Swaps in a nanobody against a Symploca SPOR domain-containing protein

The target was a SPOR domain-containing protein from an unclassified Symploca, and the sequence used may be just one domain of it.

Target sequence: MNELERQVYLQRLCPWCLIKPLPNMQRTVVGRFRTQNDAEGHMRALHSLMPTNNYIVVFDPAPNQGETSL

The binder was a 125-residue nanobody (VHH).

Starting sequence: QVQLQESGGGLVQAGGSLRLSCAASGRLFIIISVGWFRQAPGKEREFVATIRILSGNTYYTDSVKGRFTISRDNAKNTVYLQMNSLKPDDTAVYYCAASRTYTDEVSDEDIYDYWGQGTQVTVSS

Modelled complex:
Amino acid sequence: MNELERQVYLQRLCPWCLIKPLPNMQRTVVGRFRTQNDAEGHMRALHSLMPTNNYIVVFDPAPNQGETSL
Amino acid sequence: QVQLQESGGGLVQAGGSLRLSCAASGRLFIIISVGWFRQAPGKEREFVATIRILSGNTYYTDSVKGRFTISRDNAKNTVYLQMNSLKPDDTAVYYCAASRTYTDEVSDEDIYDYWGQGTQVTVSS
């Protein structure tokens, strides 16, 4: 499995994404999770360690072809 | 974004002990788990153990349970593999690996994004 195929596989396996905002309006992915509960649990654990950081849980599945573009 | 450096490999007699270290640097806040894989000559690389960095939960392949212990020192950004009661079958190159993916399939090589260069462990009879 090449790296592109591996990344698509991981995105489909773990569509829940935890994002940390960075300076200059940038963002970074902290991790990918199979379920929303796992992402939110990890977010709560990180917030407990670093209370001033904002984290965002986002549902980011594999790209879906323009079916909602109407 | 994350660099991993193994150390602690070497030659040891059967029944002996060895501790491997995996020092991590870079954007460590993105790491969900750190684990160890090993590859013996002519064999596929196999899962050994992994630890969840935040919770400390550990997972082991059956052949090492009770003999190997994975642990972490978050202040030093280092994960350890304590290997006791070593057998010739434990001879392999040991790789440290880090994952950004949270899944129950912790032994799946494809969830590990960052890999060290490996350290040789040789167990003589």

The site on the target comprised a helical stretch bearing R6, Y9, L10 and L13, a strand running from V29 to F33, further helical positions from D38 to L49, and loop residues M1, C14 and M50. Numbering is sequential along each chain and follows no antibody scheme.

All structures and effects on binding described here were computed, and none was tested by experiment. Each mutant was made from the incumbent, the best design up to that point, and compared with it.

1. D113N changed a CDR3 aspartate that formed a salt bridge with target R6. Once it was introduced, the predicted interaction weakened sharply, and the mutant was dropped. The complex could not be modeled reliably. Asparagine has nearly the shape of aspartate but no charge, which suggested that the attraction to the arginine mattered.

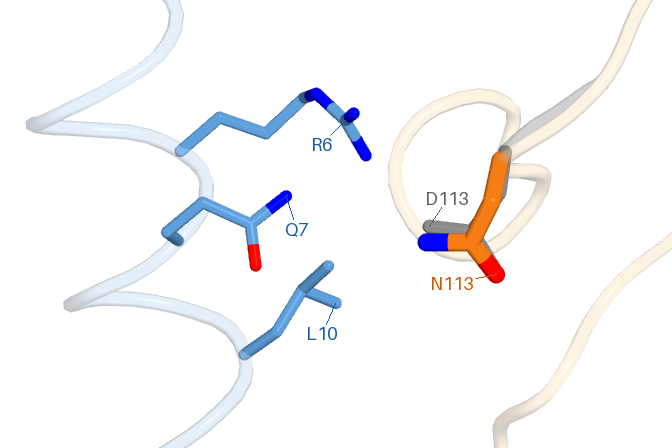
D113N near target R6, Q7 and L10, with the old side chain gray, the new one orange and the target's residues blue. Each close-up shows one of several predicted models, with close polar atoms joined by dashes; only those that persist from model to model count as bonds in the text.

2. I30F replaced a CDR1 isoleucine lying against target V30. With this swap, predicted binding declined, and the incumbent stayed. The phenylalanine still reached V30, but binder F29 lost that contact and binder D110 no longer rested against target R6. The larger ring may have shifted how the loops sat.

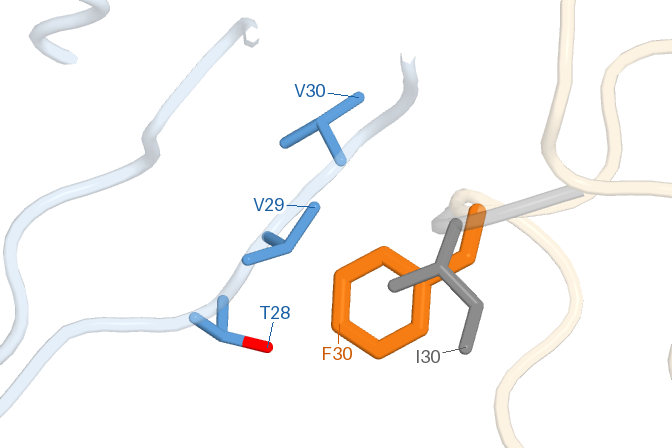
I30F beside target T28, V29 and V30.

3. I32V shortened a CDR1 side chain that touched target F33 and H42. In terms of binding, the mutant was predicted to be far inferior to the incumbent and was discarded. No dependable placement on the target emerged. Valine is only one carbon smaller, so the fit against these two rings probably had little tolerance.

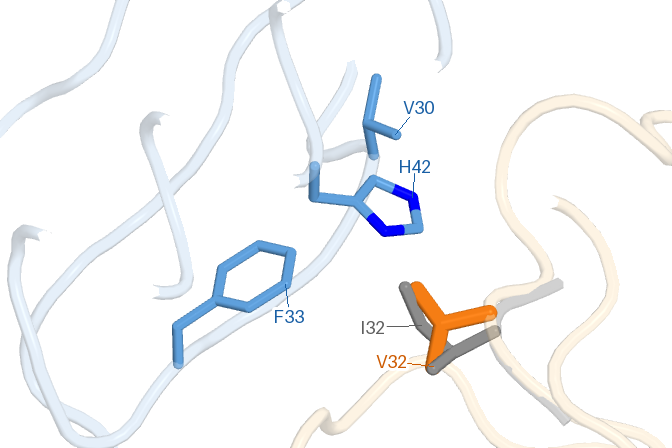
I32V with target V30, F33 and H42.

4. D110P altered a CDR3 residue that lay against target R6 and Y9 and hydrogen-bonded to R6 through its backbone. The modeled interaction became much weaker, and the swap was not kept. The binder's position was left uncertain. Proline restricts the backbone and lacks an amide hydrogen, either of which could have upset this part of the loop.

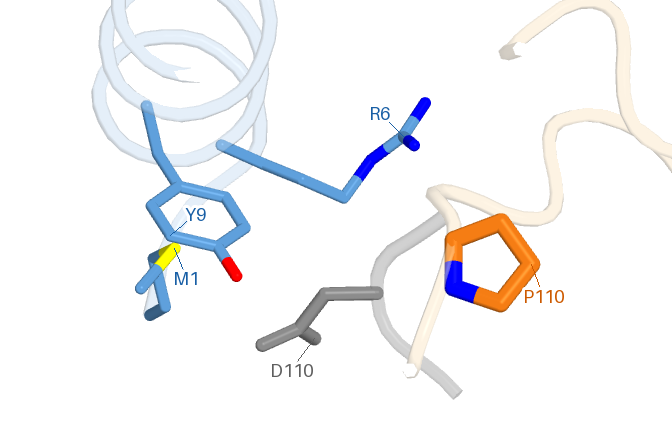
D110P laid onto the earlier design's pose, with target M1, R6 and Y9.

5. D110N put a neutral amide in place of the same aspartate, next to target R6 and Y9. Predicted binding improved, and this mutant became the incumbent. N110 kept the backbone hydrogen bond to R6 and the contact with Y9, and also touched target M1. An uncharged group of similar shape is cheaper to shield from water and may have suited those largely nonpolar neighbors better.

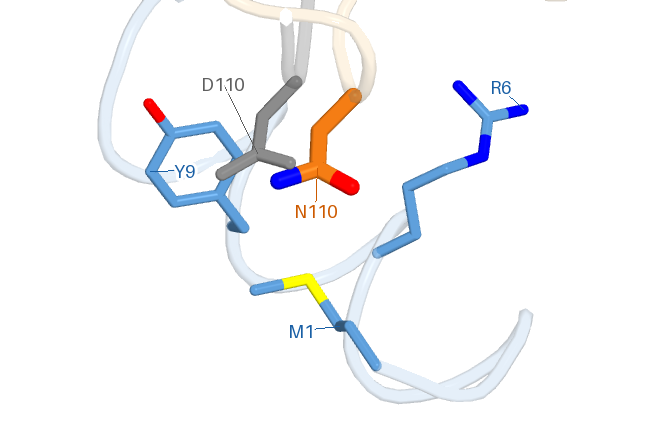
D110N among target M1, R6 and Y9.

6. I111V trimmed the CDR3 isoleucine that rested on target L10. This presumably made the binder far inferior to the incumbent in the modeled complex, and I111 was retained. The valine only grazed target R6, L10 and L13. It seemed too short to make close hydrophobic contact with the helix.

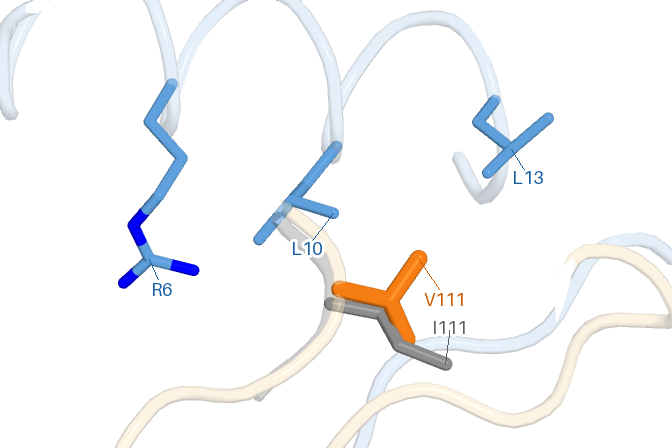
I111V facing target R6, L10 and L13.

7. I32L exchanged the CDR1 isoleucine, which in the incumbent touched target F33, for its isomer. The computed interaction weakened greatly, so the incumbent stood. Leucine contacted both F33 and H42, and the contacts alone did not explain the loss. Taken with I32V, the result suggested that the position needed both the length of isoleucine and its branch close to the backbone.

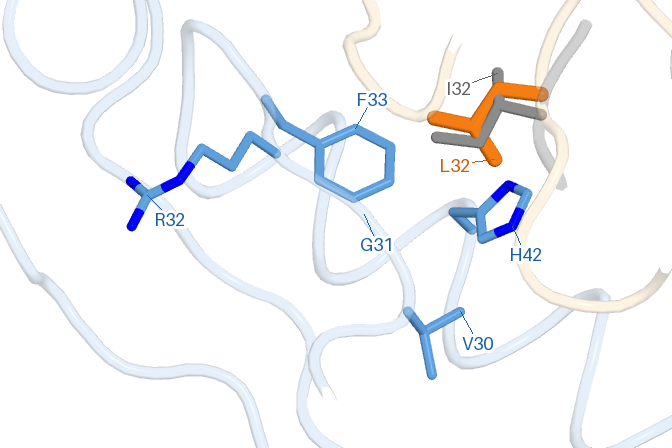
I32L with target V30, G31, R32, F33 and H42.

8. N110S shrank the CDR3 residue that touched target M1 and Y9 and made a backbone hydrogen bond to R6. Predicted binding declined steeply, and N110 stayed. The mutant gave no trustworthy model of the complex. Serine is also neutral and polar, so removing the original charge was apparently not enough, and the size and shape of asparagine probably counted too.

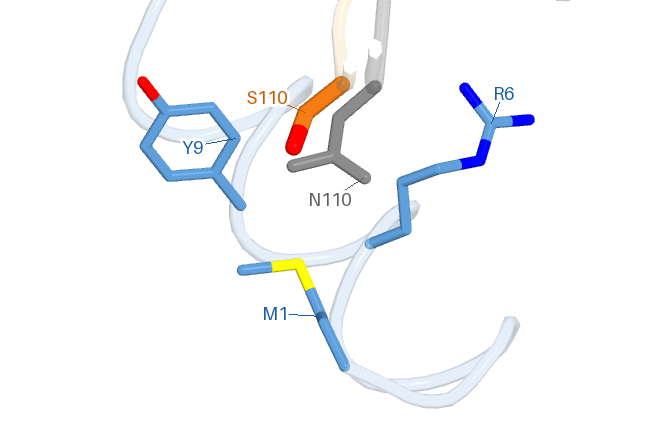
N110S among target M1, R6 and Y9.

9. Y102E replaced a CDR3 tyrosine that contacted target F33 and D38 and shared a backbone-to-backbone hydrogen bond with target R32. The mutant was expected to bind about as well as the incumbent and was not adopted. Glutamate kept the backbone bond and the F33 contact but brought a negative charge close to D38, while binder T101 gained contact with R32. The preserved contacts and the new one may have offset any repulsion.

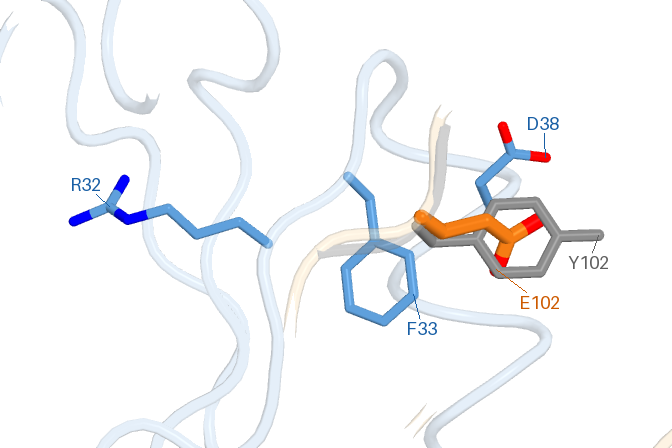
Y102E beside target R32, F33 and D38.

10. R100I changed a CDR3 arginine that hydrogen-bonded to the backbone of target V29 and paired its own backbone with that of target R32. Once isoleucine was in place, the predicted interaction weakened, and the mutant was set aside. The R32 pairing survived and binder T101 came against R32, but the V29 bond was gone. Isoleucine apparently gave up that bond without finding a side-chain contact of its own.

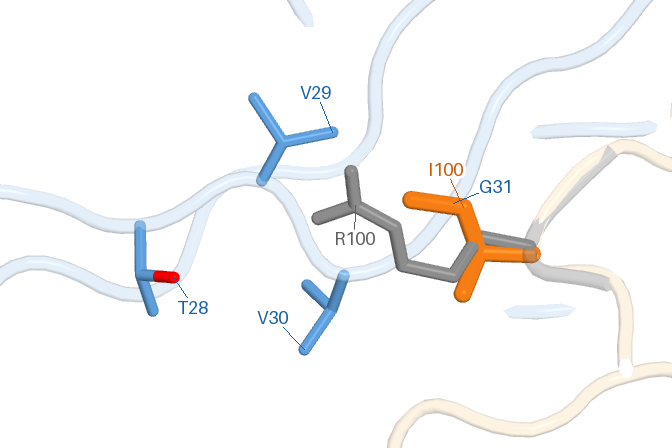
R100I along target T28, V29, V30 and G31.

11. F29Y added a hydroxyl to a CDR1 ring that lay against target K20, T28 and V30. Computed binding declined, and the incumbent was unchanged. Tyrosine held those contacts and also reached target M50, while binder N110 lost touch with target M1. The hydroxyl found no evident hydrogen-bond partner, which may have been a cost, though the contacts gave no clear explanation.

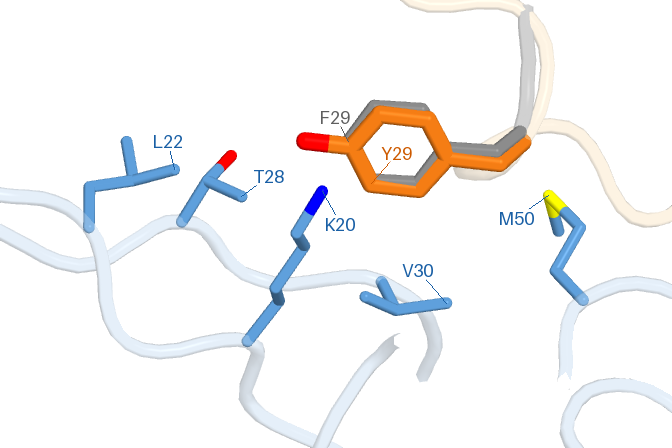
F29Y with target K20, L22, T28, V30 and M50.

12. D113I put a hydrophobic side chain where the CDR3 aspartate paired with target R6. The binder was predicted to be much inferior to the incumbent, and the swap was rejected. The modeling did not settle on a credible complex. Isoleucine offers an arginine neither an opposite charge nor a side-chain hydrogen bond, which probably accounted for the loss.

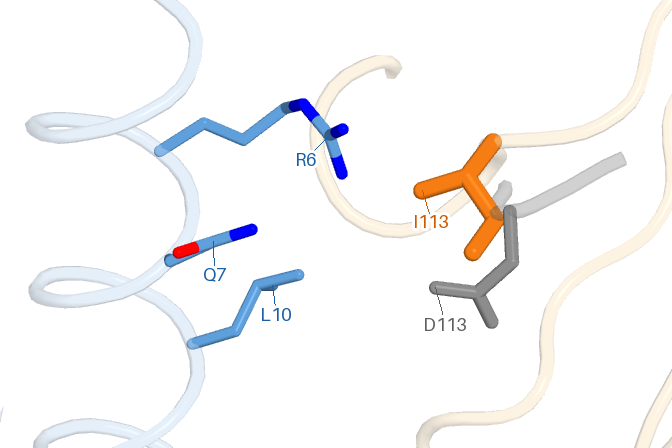
D113I near target R6, Q7 and L10.

13. D113Q placed a longer, neutral polar side chain at the same salt bridge with target R6. The predicted interaction was far weaker, and D113 remained. Again the binder could not be placed with any certainty. Asparagine, isoleucine and glutamine differ in size and polarity but all lack a negative charge, making the lost salt bridge the likeliest common cause.

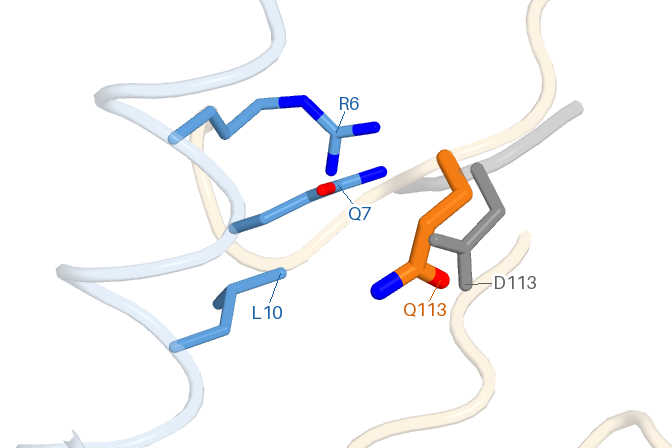
D113Q near target R6, Q7 and L10.

14. I111A cut the CDR3 side chain touching target L10 down to a methyl group. Modeled binding fell a long way, and the mutant was dropped. No reliable arrangement of the two chains was found. As with valine, the smaller residue probably left the hydrophobic surface around L10 poorly covered.

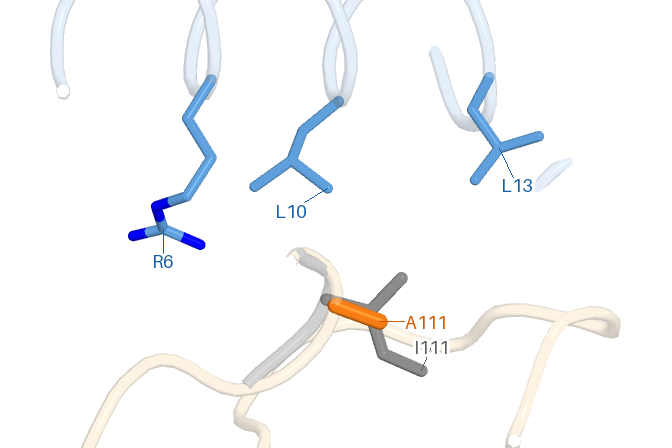
I111A laid onto the earlier design's pose, with target R6, L10 and L13.

15. I31L changed a CDR1 residue that had no consistent contact with the target. In predicted binding, the mutant was superior to the incumbent and replaced it, carrying I31L/D110N forward. Leucine made no consistent contact either. Binder F29 lost its contacts with target K20 and V30, and binder I30 lost its close contact with V30. These losses did not explain the gain, which may have come indirectly from a change in the shape of CDR1.

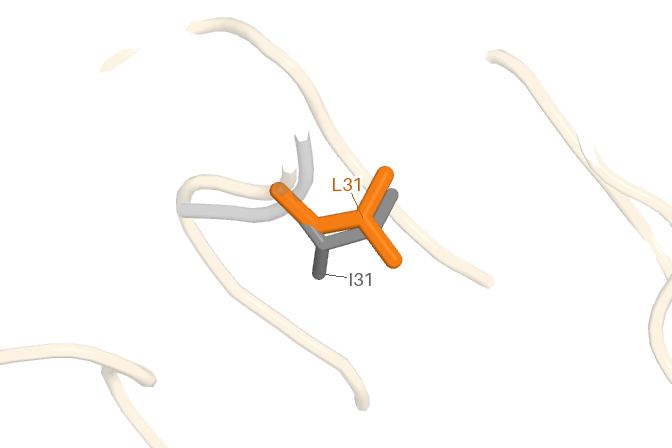
I31L, with no target residue close enough to be drawn.

16. Y102I replaced the CDR3 tyrosine, which now touched target F33 and kept its backbone bond with target R32. The computed interaction weakened, so Y102 stayed. Isoleucine preserved both contacts, and binder L31 and T101 gained contact with target L46 and R32, respectively. However, binder I32 came away from target F33 and H42. Since glutamate had been tolerated, the trouble was more likely this disturbance of I32 than the missing ring.

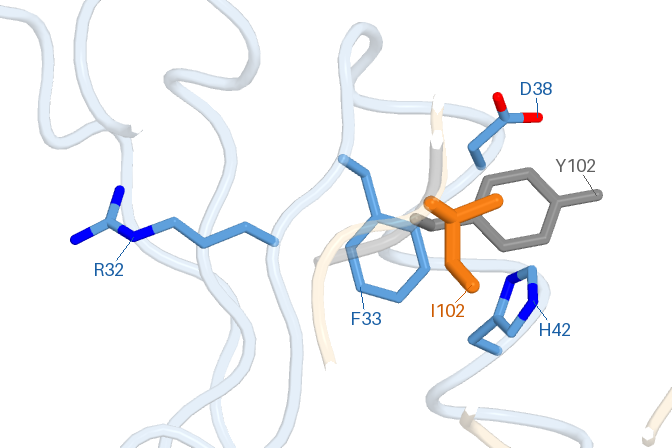
Y102I with target R32, F33, D38 and H42.

17. R100V put a small branched residue in place of the CDR3 arginine that bonded to the backbones of target V29 and R32. Predicted binding improved, making I31L/R100V/D110N the incumbent. Valine gave up the V29 bond, kept the R32 pairing and settled against target V30, while binder T101 gained contact with R32. R100I had produced the same changes except the V30 contact, so a closer fit there was a plausible reason. The comparison was imperfect, because R100I had been tried without I31L.

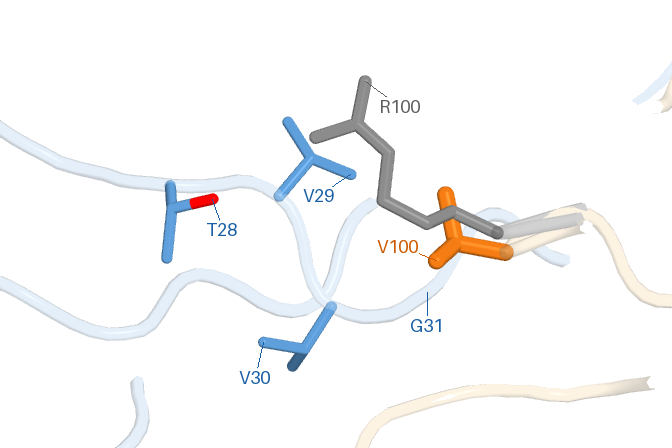
R100V along target T28, V29, V30 and G31.

18. I30G removed a CDR1 side chain that by then only brushed target V30. The mutant was predicted to be roughly on par with the incumbent and was not taken forward. Glycine lay loosely near target V29 and V30. Binder F29, I32 and L54 gained contact with target L46, G31 and A45, respectively, while binder D108 and N110 stopped resting against target Y9, and N110 also left M1. The gains and losses may have canceled.

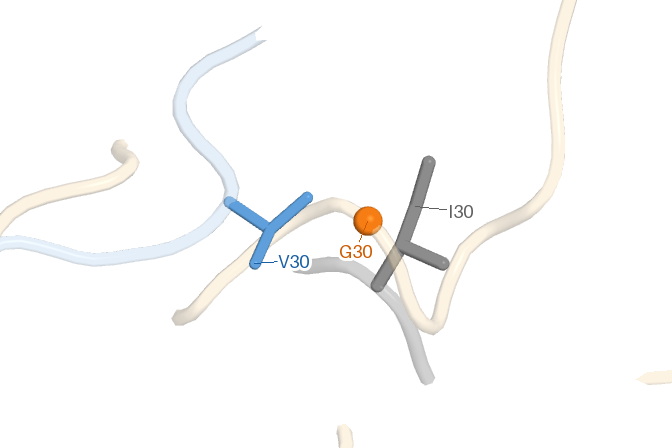
I30G beside target V30.

19. T101V exchanged a hydroxyl for a methyl group on a CDR3 residue touching target C14 and R32. The predicted interaction persisted essentially unaltered, and the incumbent was kept. Valine held both contacts and added one with target L10. The two side chains are nearly the same shape, which suggested that fit mattered more here than polarity.

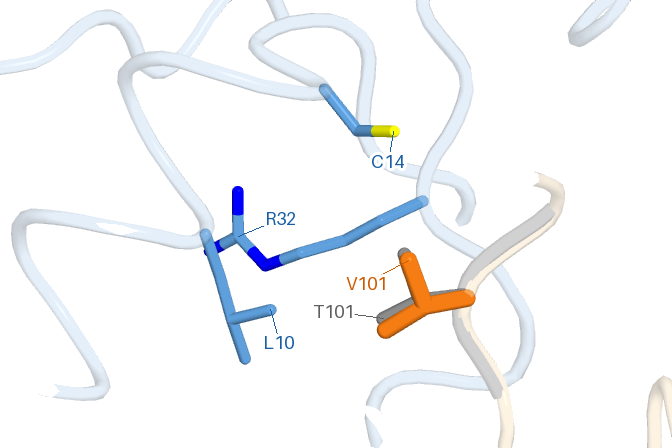
T101V with target L10, C14 and R32.

The best design overall was I31L/R100V/D110N, which was predicted to bind far better than the starting nanobody and had a confidently modeled interface.

Final sequence: QVQLQESGGGLVQAGGSLRLSCAASGRLFILISVGWFRQAPGKEREFVATIRILSGNTYYTDSVKGRFTISRDNAKNTVYLQMNSLKPDDTAVYYCAASVTYTDEVSDENIYDYWGQGTQVTVSS

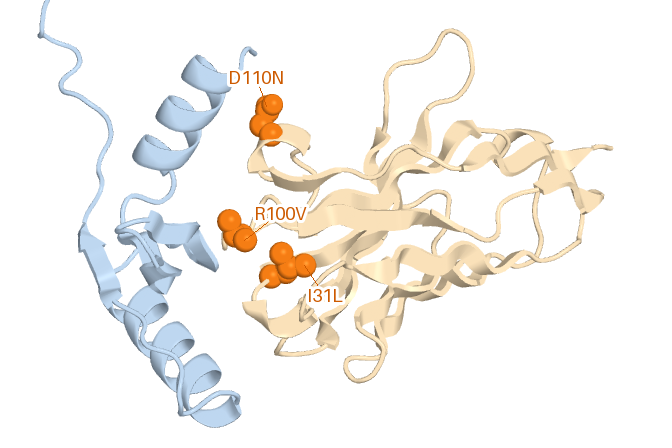
The whole final complex, with the target pale blue, the binder pale orange and the side chains that differ from the start shown as orange spheres.

Against the target's helix from R6 to L13, the predictions favored aspartate at binder position 113 to pair with R6, and a full-sized isoleucine at 111 to cover L10. At binder position 110 they favored asparagine, lying against target M1 and Y9 with its backbone bonded to R6. Binder D108 also hydrogen-bonded to Y9, but was never varied.

Along the target strand, the modeled interface rested on backbone bonds from binder positions 100 and 102 to R32. Valine, touching target V30, was favored at 100. Tyrosine and glutamate fared similarly at 102, as did threonine and valine at 101. In CDR1, the predictions favored isoleucine at 32 against target F33 and H42, leucine at 31, and phenylalanine at 29, which ended up against target L49 and M50. The CDR2 residue L54 touched target H42 and went untested.

The swaps most strongly disfavored in the models were those that removed the charge at binder position 113, shortened 111, put valine or leucine at 32, or put proline or serine at 110. Smaller predicted penalties argued against tyrosine at 29, phenylalanine at 30, and isoleucine at 100 or 102.